Interviewer: How can a binder grip a largely helical surface where small nonpolar patches lie among charged and polar side chains? That is the problem at this site on leucine-rich repeat-containing protein 45-like isoform X1, from Euteleostomi.

The target sequence is: MEDFRRTYLRLCKESGVEPQESMVARLQGGGAQGSSLDLSGQSLSAETCSVLARAFQRDTVFTEVLLSDCMLSEEGAKVLLSGLSGNTTVKVLDLKGNNLRSTGAEVLGKLLALNKTLRR

The starting nanobody is: EVQLVESGGGQVETGGSLRLSCQASGSLDSLNLMAWFRQRPGKEREFVATIWILNDVATYGSSVKGRFTISRDNAKSTVYLQMNSLKPEDTAVYYCYAKKGRTESWGQGTQVTVSS

Folding the sequences together gives this model.
């Protein structure tokens, strides 16, 4: 299994996105342990959200994705949630503290209706 | 498995426009996403654009953002890539991609050549 730091870096290169240094450090420092991905408190750019969405459309070992207080933009949140629409492994998604607006909430509602394994 | 057939490639001058089409063998609503990738001469395949079927959210590679637009037409089971302000570095084979659950499908590719 490829570690998630390498996946992040590969997808960034594929998309022409410069990797966030804080993200790389978090992934090296235990942000991805076992079945838990904990990026809480990391500022996530819309570009990083797009990369994460592409990562989640494929199988990962993560059943838990913690993204509290990540300063998500509406665009970033919409993209990230769209990436989870076909994911069958994530059961827990924590988005607290990101001040999602009605558009983000609508996408989340559609995702929860379609993805029976996920809860907020 | 989803069959994907690209069309619309060709030769165009710098600054020109082309629209690529990718017809899928079934309803687009059964897919998670459709996307375009490209492979420039001597380079690895790179991401161009994705459209997420859930909500029609589109994402783009940094080199094409603002110039390319991905869209879809459900009645024709087709996804489009509108390419504007083309540059010589956009010269590549463009591949259509679809994901349905765990199944990935690729088209055979269409050549786009941008002359200076």
């Amino acid at each position: 299994m490829e570690d998630f730091r390498r996946t992040y870096l590969r997808l960034c290169k594929e998309s022409g996105v410069e990797p966030q240094e804080s993200m790389v450090a978090r992934l090296q420092g235990g942000g991805a342990q076992g079945s838990s991905l904990d990026l809480s408190g990391q500022s996530l750019s819309a570009e990083t959200c797009s990369v994460l969405a592409r990562a989640f459309q494929r199988d990962t070992v993560f059943t838990e994705v913690l993204l509290s207080d990540c300063m998500l933009s509406e665009e970033g949140a919409k993209v990230l949630l769209s990436g989870l629409s076909g994911n069958t492994t994530v059961k827990v998604l924590d988005l607290k503290g990101n001040n999602l607006r009605s558009t983000g909430a609508e996408v989340l509602g559609k995702l929860l209706a379609l993805n029976k394994t996920l809860r907020r | 498995e989803v069959q994907l057939v690209e069309s619309g490639g060709g030769q165009v001058e710098t600054g020109g426009s082309l629209r690529l089409s990718c017809q899928a063998s079934g309803s687009l609503d059964s897919l998670n996403l459709m996307a375009w990738f490209r492979q420039r001469p001597g380079k690895e395949r790179e991401f161009v654009a994705t459209i997420w079927i859930l909500n029609d959210v589109a994402t783009y590679g940094s080199s094409v953002k603002g110039r390319f637009t991905i869209s879809r037409d459900n009645a024709k089971s087709t996804v489009y890539l509108q390419m504007n302000s083309l540059k010589p570095e956009d010269t590549a084979v463009y591949y259509c991609y679809a994901k349905k659950g765990r199944t990935e499908s690729w088209g055979q590719g269409t050549q786009v050549t941008v002359s200076s």

Designer: It must cover those patches while giving buried polar groups partners. Every structure and binding effect here is computed, not measured. Numbering runs sequentially along each chain, without an antibody scheme, and mutations are always the binder's.

Interviewer: What happens with p.Asn55Phe in CDR2 and p.Arg102Gln in CDR3?

Designer: The pair is predicted to be helpful and becomes the running best. Binder position 55 trades a hydrogen bond to target Ser82 for packing against Ser82, Val107 and Lys110. Position 102 swaps a salt bridge with target Asp59 for a hydrogen bond to the Gly86 backbone. Neither mutation can take sole credit.

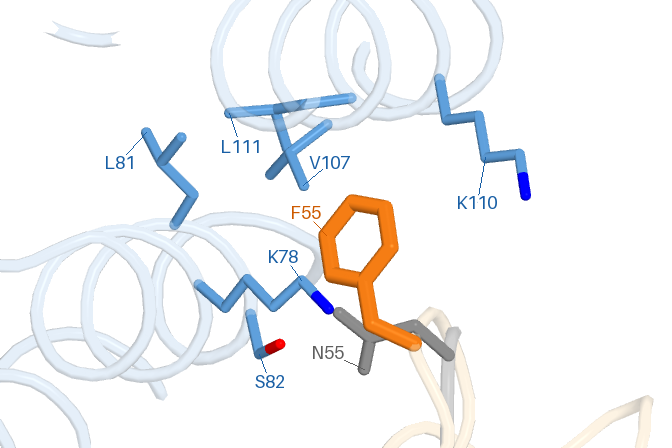
Position 55 in p.Asn55Phe, with the old side chain gray, the new orange, and target residues including Ser82, Val107 and Lys110 blue. The close-ups each come from a single predicted structure, whose polar contacts are dashed; the text goes by what most predictions agree on, which may be fewer bonds.

Interviewer: And p.Asn32Tyr with p.Leu33Phe, in CDR1?

Designer: This variant is predicted to be harmful. The rings contact target Gly86 and Gln57 respectively, but binder Trp52, Thr59 and Gln102 lose contacts. The added bulk may shift the nanobody.

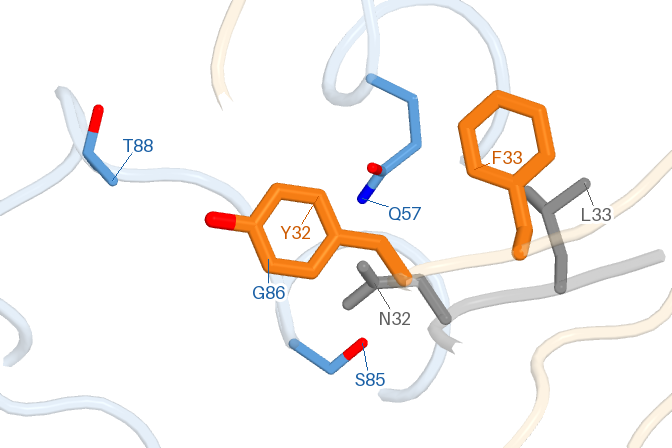
Mutations p.Asn32Tyr and p.Leu33Phe, with target Gln57 and Gly86.

Interviewer: What about p.Leu54Ser in CDR2 with p.Glu104Trp in CDR3?

Designer: They are predicted to be very harmful. In the running best, Leu54 touches target Leu114 and Glu104 pairs with target Arg58. The variant has no reliable placement, so either loss could be responsible.

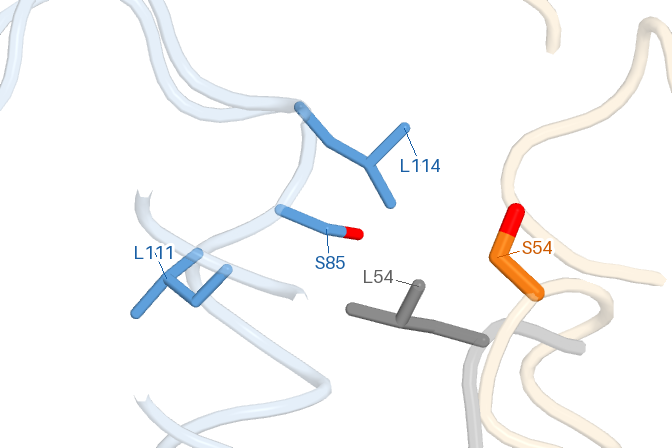
Mutation p.Leu54Ser, with target Ser85, Leu111 and Leu114.

Interviewer: How does p.Asn32Leu fare?

Designer: It is predicted to be harmless, but is not kept. Asparagine only grazes target Ser85 and Gly86, whereas leucine rests against Gln57 and Gly86. Binder Lys99 loses its packing on target Gln57, perhaps offsetting that.

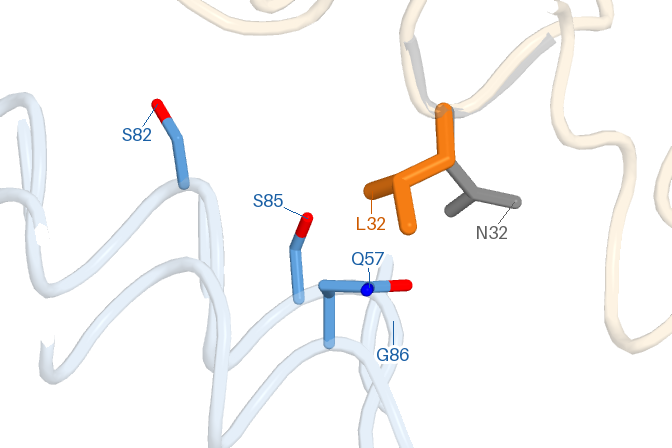
Mutation p.Asn32Leu, with target Gln57 and Gly86.

Interviewer: What of p.Val57Gly and p.Thr59Ile, in CDR2?

Designer: Together they are predicted to be very harmful. Binder Val57 lies against target Lys78, and binder Thr59 against target Ser50 and Val79. With both replaced, no dependable complex emerges.

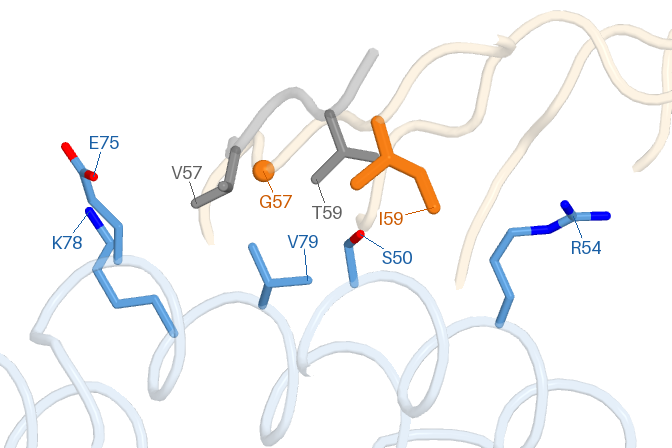
Mutations p.Val57Gly and p.Thr59Ile, with target Ser50, Lys78 and Val79.

Interviewer: And p.Met34Val, in CDR1?

Designer: That is predicted to be harmless. Neither side chain keeps contact with the target, and methionine stays.

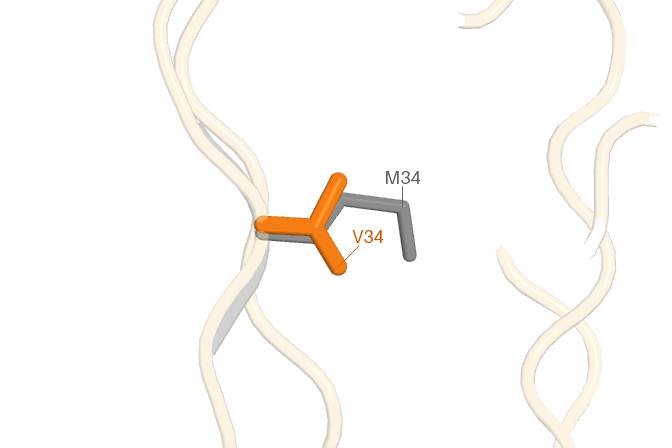
Mutation p.Met34Val, with no target residue close enough to draw.

Interviewer: What does p.Ile53Met do in CDR2?

Designer: Its predicted effect is neutral, so isoleucine stays. Although the neighbouring binder residues touch the target, this position makes no lasting contact in either form.

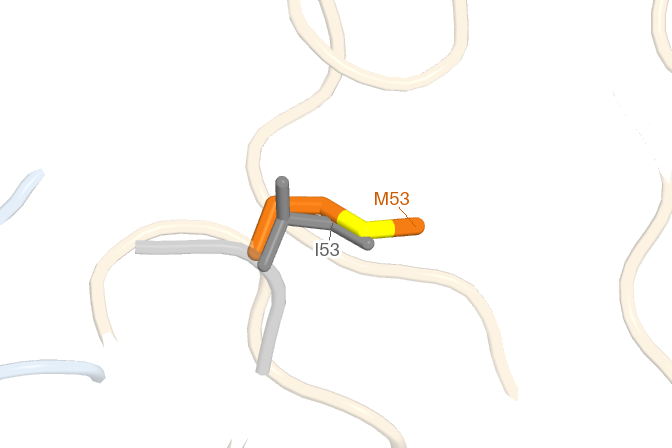
Mutation p.Ile53Met, with no target residue within drawing range.

Interviewer: How about p.Asn32Lys with p.Tyr97His in CDR3?

Designer: The combination is predicted to be harmful. Lysine reaches target Gly86, while histidine gives up tyrosine's faint touch on target Gln57. Binder Lys99 loses its packing and Gln102 its hydrogen bond, so the cost may be indirect.

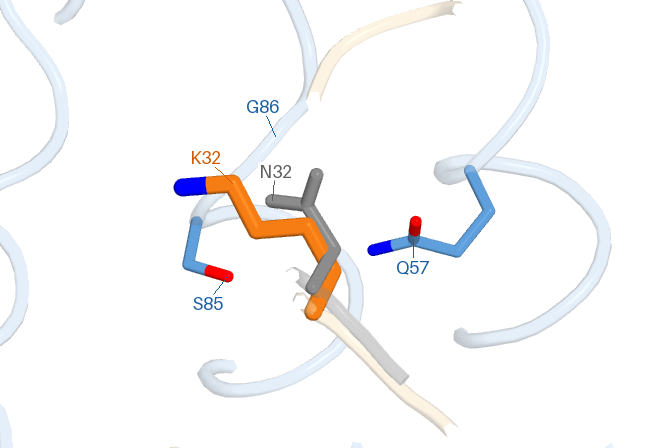
Mutation p.Asn32Lys, with target Gln57, Ser85 and Gly86.

Interviewer: And p.Asn32Gly with p.Gln102Arg?

Designer: This pair is predicted to be very harmful. It removes the glutamine that bonds to target Gly86, and the binding mode becomes uncertain. The starting design accommodates arginine here, so glycine loosening CDR1 is plausible, though not isolated.

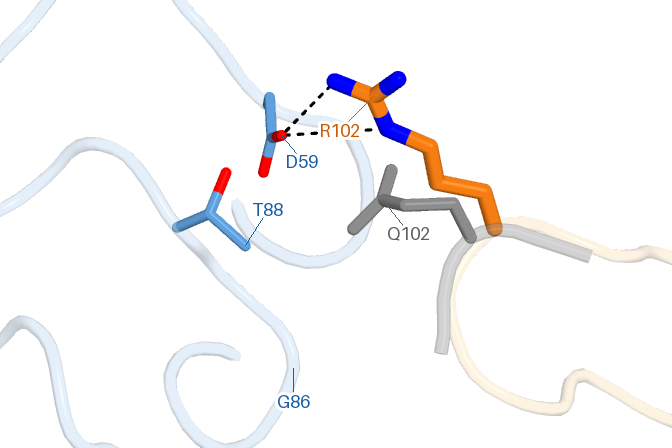
Mutation p.Gln102Arg, with target Asp59, Gly86 and Thr88.

Interviewer: What comes of p.Lys99Leu, in CDR3?

Designer: It is predicted to be very harmful. Lysine lies along target Gln57 and hydrogen-bonds to its backbone. Leucine is branched and cannot make that bond, which may explain why the variant finds no convincing fit.

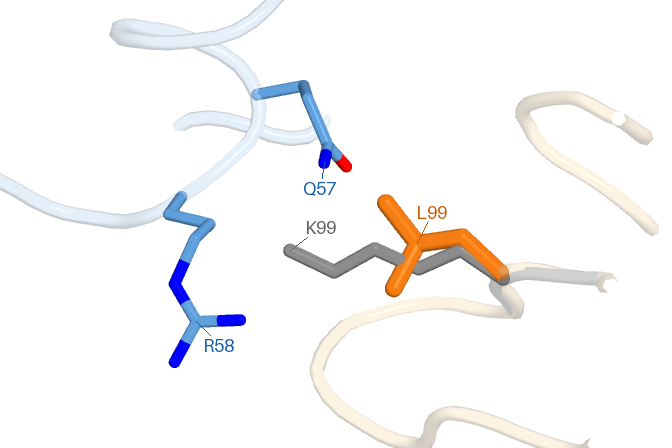
Mutation p.Lys99Leu laid onto the earlier design's pose, with target Gln57 and Arg58.

Interviewer: And p.Thr59Ile alone?

Designer: By itself it is predicted to be very harmful, with no trustworthy placement. Threonine sits against target Ser50 and Val79, and replacing its hydroxyl with a larger nonpolar group probably fits poorly there. This could account for the earlier pair, leaving the effect of p.Val57Gly unknown.

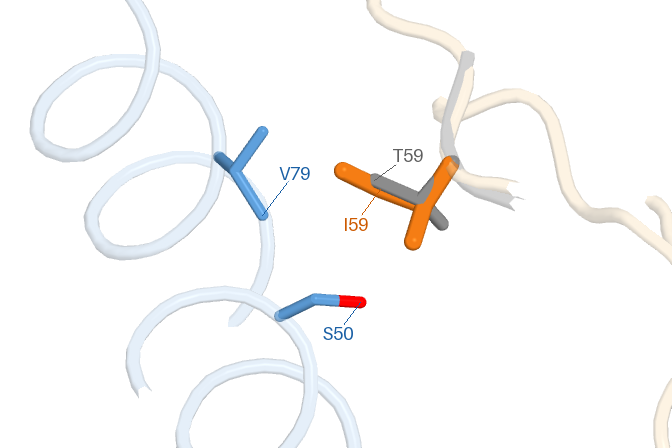
Mutation p.Thr59Ile laid onto the earlier design's pose, with target Ser50 and Val79.

Interviewer: What about p.Phe55Gly with p.Lys99Ala?

Designer: They are predicted to be harmful. Glycine abandons target Ser82, Val107 and Lys110 and merely brushes Lys78, while alanine loses target Gln57. A new hydrogen bond from binder Thr50 to target Arg54 apparently does not compensate.

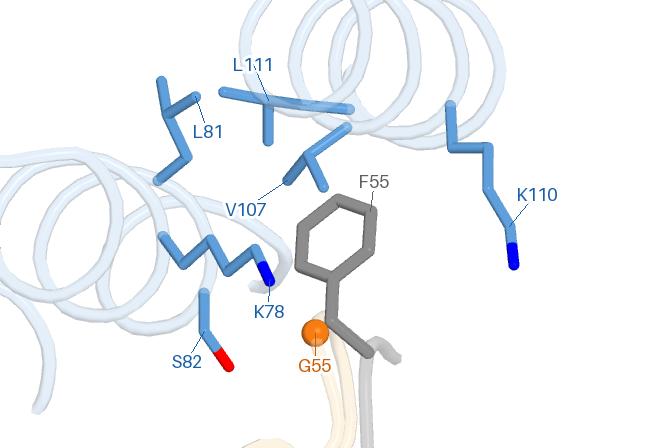
Mutation p.Phe55Gly, with target Lys78, Ser82, Val107 and Lys110.

Interviewer: How does p.Phe55Leu compare?

Designer: Leucine is predicted to be harmless, though phenylalanine stays. It still covers target Val107 and Lys110, suggesting that nonpolar bulk suffices without a ring. Binder Gln102 loses its bond to target Gly86, so that bond seems dispensable.

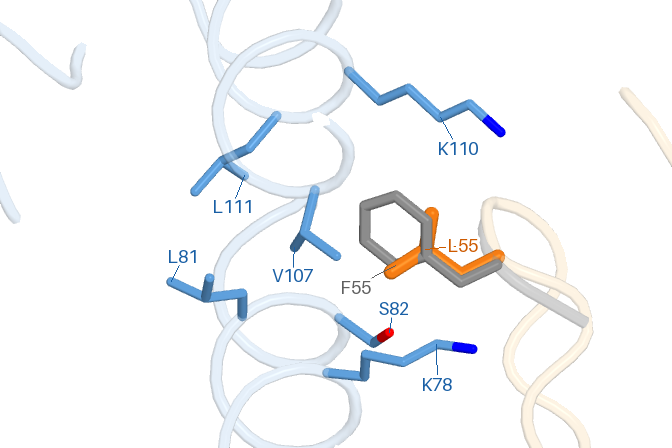
Mutation p.Phe55Leu, with target Ser82, Val107 and Lys110.

Interviewer: And p.Leu33Asn?

Designer: This mutation is predicted to be very helpful and joins the running best. Leucine only presses against target Gln57, whereas asparagine hydrogen-bonds to it, probably a better match for a polar residue. Binder Thr59 also gains a hydrogen bond to target Ser50, and binder Val57 regains target Val79, although binder Trp52 loses target Arg54.

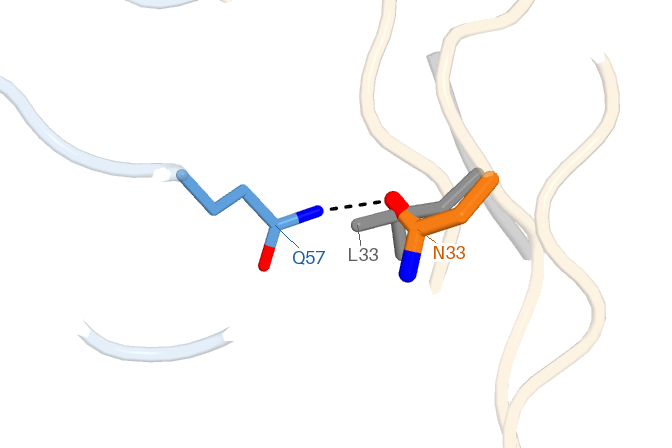
Mutation p.Leu33Asn, with target Gln57.

Interviewer: What follows from p.Trp52Thr in CDR2 with p.Lys99Glu?

Designer: The variant is predicted to be very harmful and cannot be placed reliably. It removes a ring spanning target Ala53, Gln57, Ser82 and Gly83, along with lysine's hydrogen-bond donor for the Gln57 backbone. Either could matter.

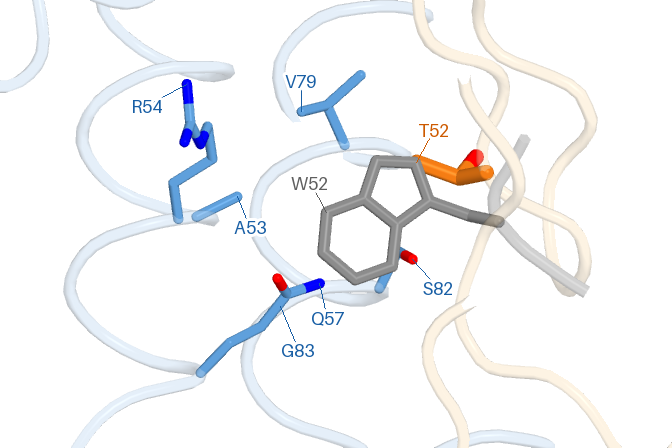
Mutation p.Trp52Thr, with target Ala53, Gln57, Ser82 and Gly83.

Interviewer: And p.Asn33Thr with p.Glu104Trp?

Designer: These are predicted to be very harmful. The shorter threonine scarcely reaches target Gln57, and tryptophan forfeits the salt bridge to target Arg58. Binder Thr59 also loses its hydrogen bond, and new contacts elsewhere do not appear to make up for it.

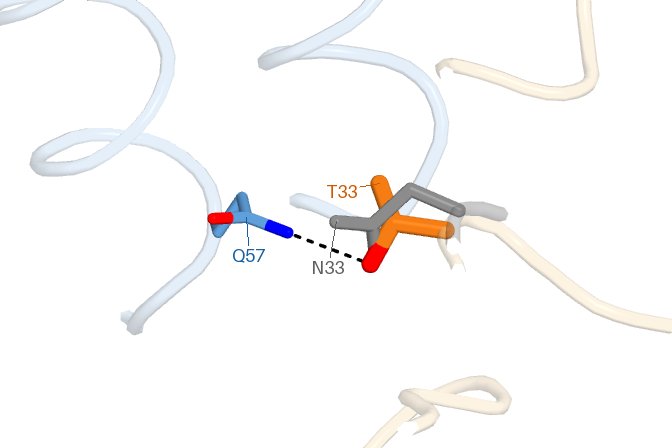
Mutation p.Asn33Thr, with target Gln57.

Interviewer: How do p.Trp52Pro and p.Phe55Tyr fare?

Designer: They are predicted to be very harmful, leaving no credible complex. Proline removes tryptophan's broad contact and constrains the backbone, while tyrosine adds a hydroxyl where phenylalanine meets target Val107 and Lys110. Their effects are not separated.

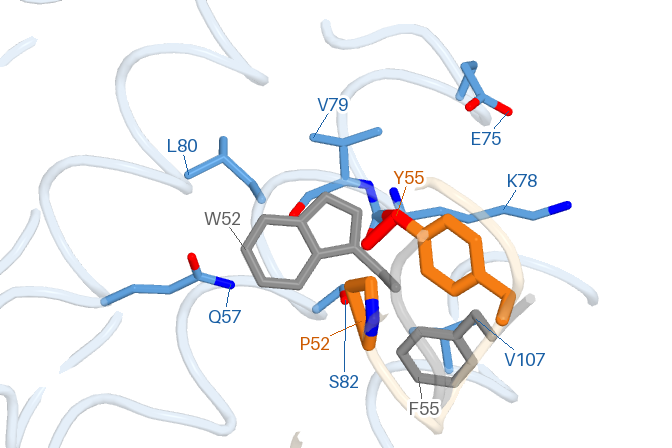
Mutations p.Trp52Pro and p.Phe55Tyr, with target Gln57, Ser82 and Val107.

Interviewer: What about p.Glu104Leu?

Designer: It is predicted to be harmful. The salt bridge to target Arg58 disappears, and leucine finds no steady partner. Binder Asn32 and Gln102 gain contacts with target Ser85 and Thr88, but the charge pair seems worth more.

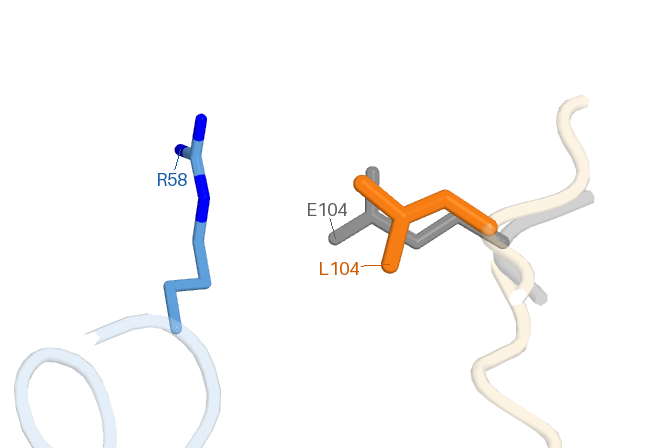
Mutation p.Glu104Leu, with target Arg58.

Interviewer: And p.Trp52Gln?

Designer: Glutamine is predicted to be very harmful, and the binding mode is unresolved. This isolates the tryptophan, whose flat ring probably covers target Ala53, Gln57, Ser82 and Gly83 as a slim polar chain cannot.

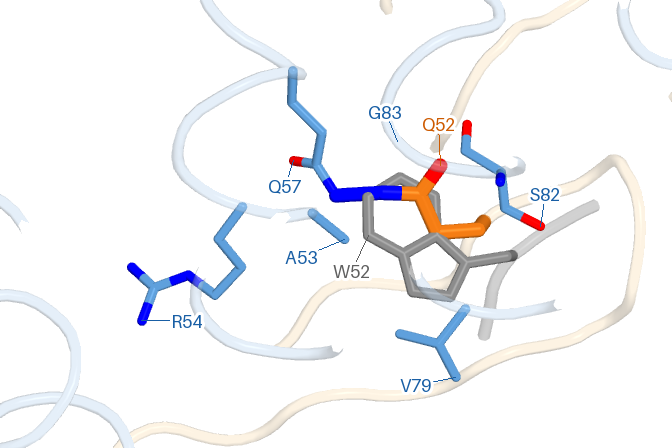
Mutation p.Trp52Gln, with target Ala53, Gln57, Ser82 and Gly83.

Interviewer: Which design is best overall?

Designer: The one carrying p.Leu33Asn, p.Asn55Phe and p.Arg102Gln. It is predicted to bind far better than the start, with a confidently modelled interface.

Its sequence is: EVQLVESGGGQVETGGSLRLSCQASGSLDSLNNMAWFRQRPGKEREFVATIWILFDVATYGSSVKGRFTISRDNAKSTVYLQMNSLKPEDTAVYYCYAKKGQTESWGQGTQVTVSS

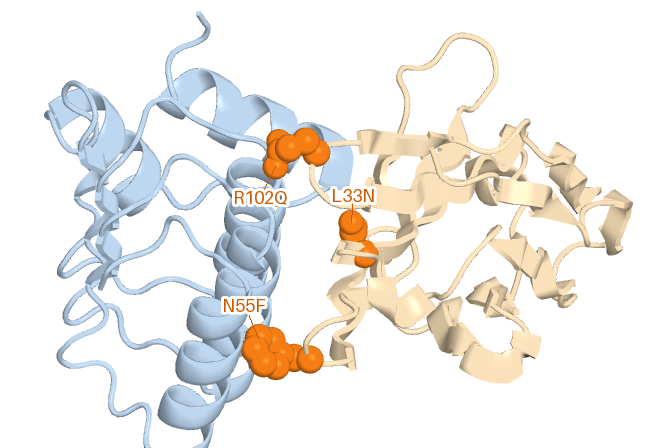
The whole final complex, with the target pale blue, the binder pale orange and side chains differing from the start as orange spheres.

Interviewer: So what does this target want from a binder?

Designer: The predictions favor surrounding target Gln57 with the broad ring of binder Trp52 and hydrogen bonds from binder Asn33 and Lys99. They also favor a small hydroxyl-bearing residue at binder position 59 facing target Ser50, an acid at 104 facing target Arg58, and phenylalanine or leucine at 55 over target Val107 and Lys110. Binder framework residues Phe47 and Ser62 add backbone hydrogen bonds to target Glu14 and Ser15, though no variant tests them.

The predictions argue against shrinking binder Trp52 or putting nonpolar side chains at 33, 59, 99 or 104. Hydrophobic bulk appears to pay where it covers a matching patch, but not where it displaces a polar partner.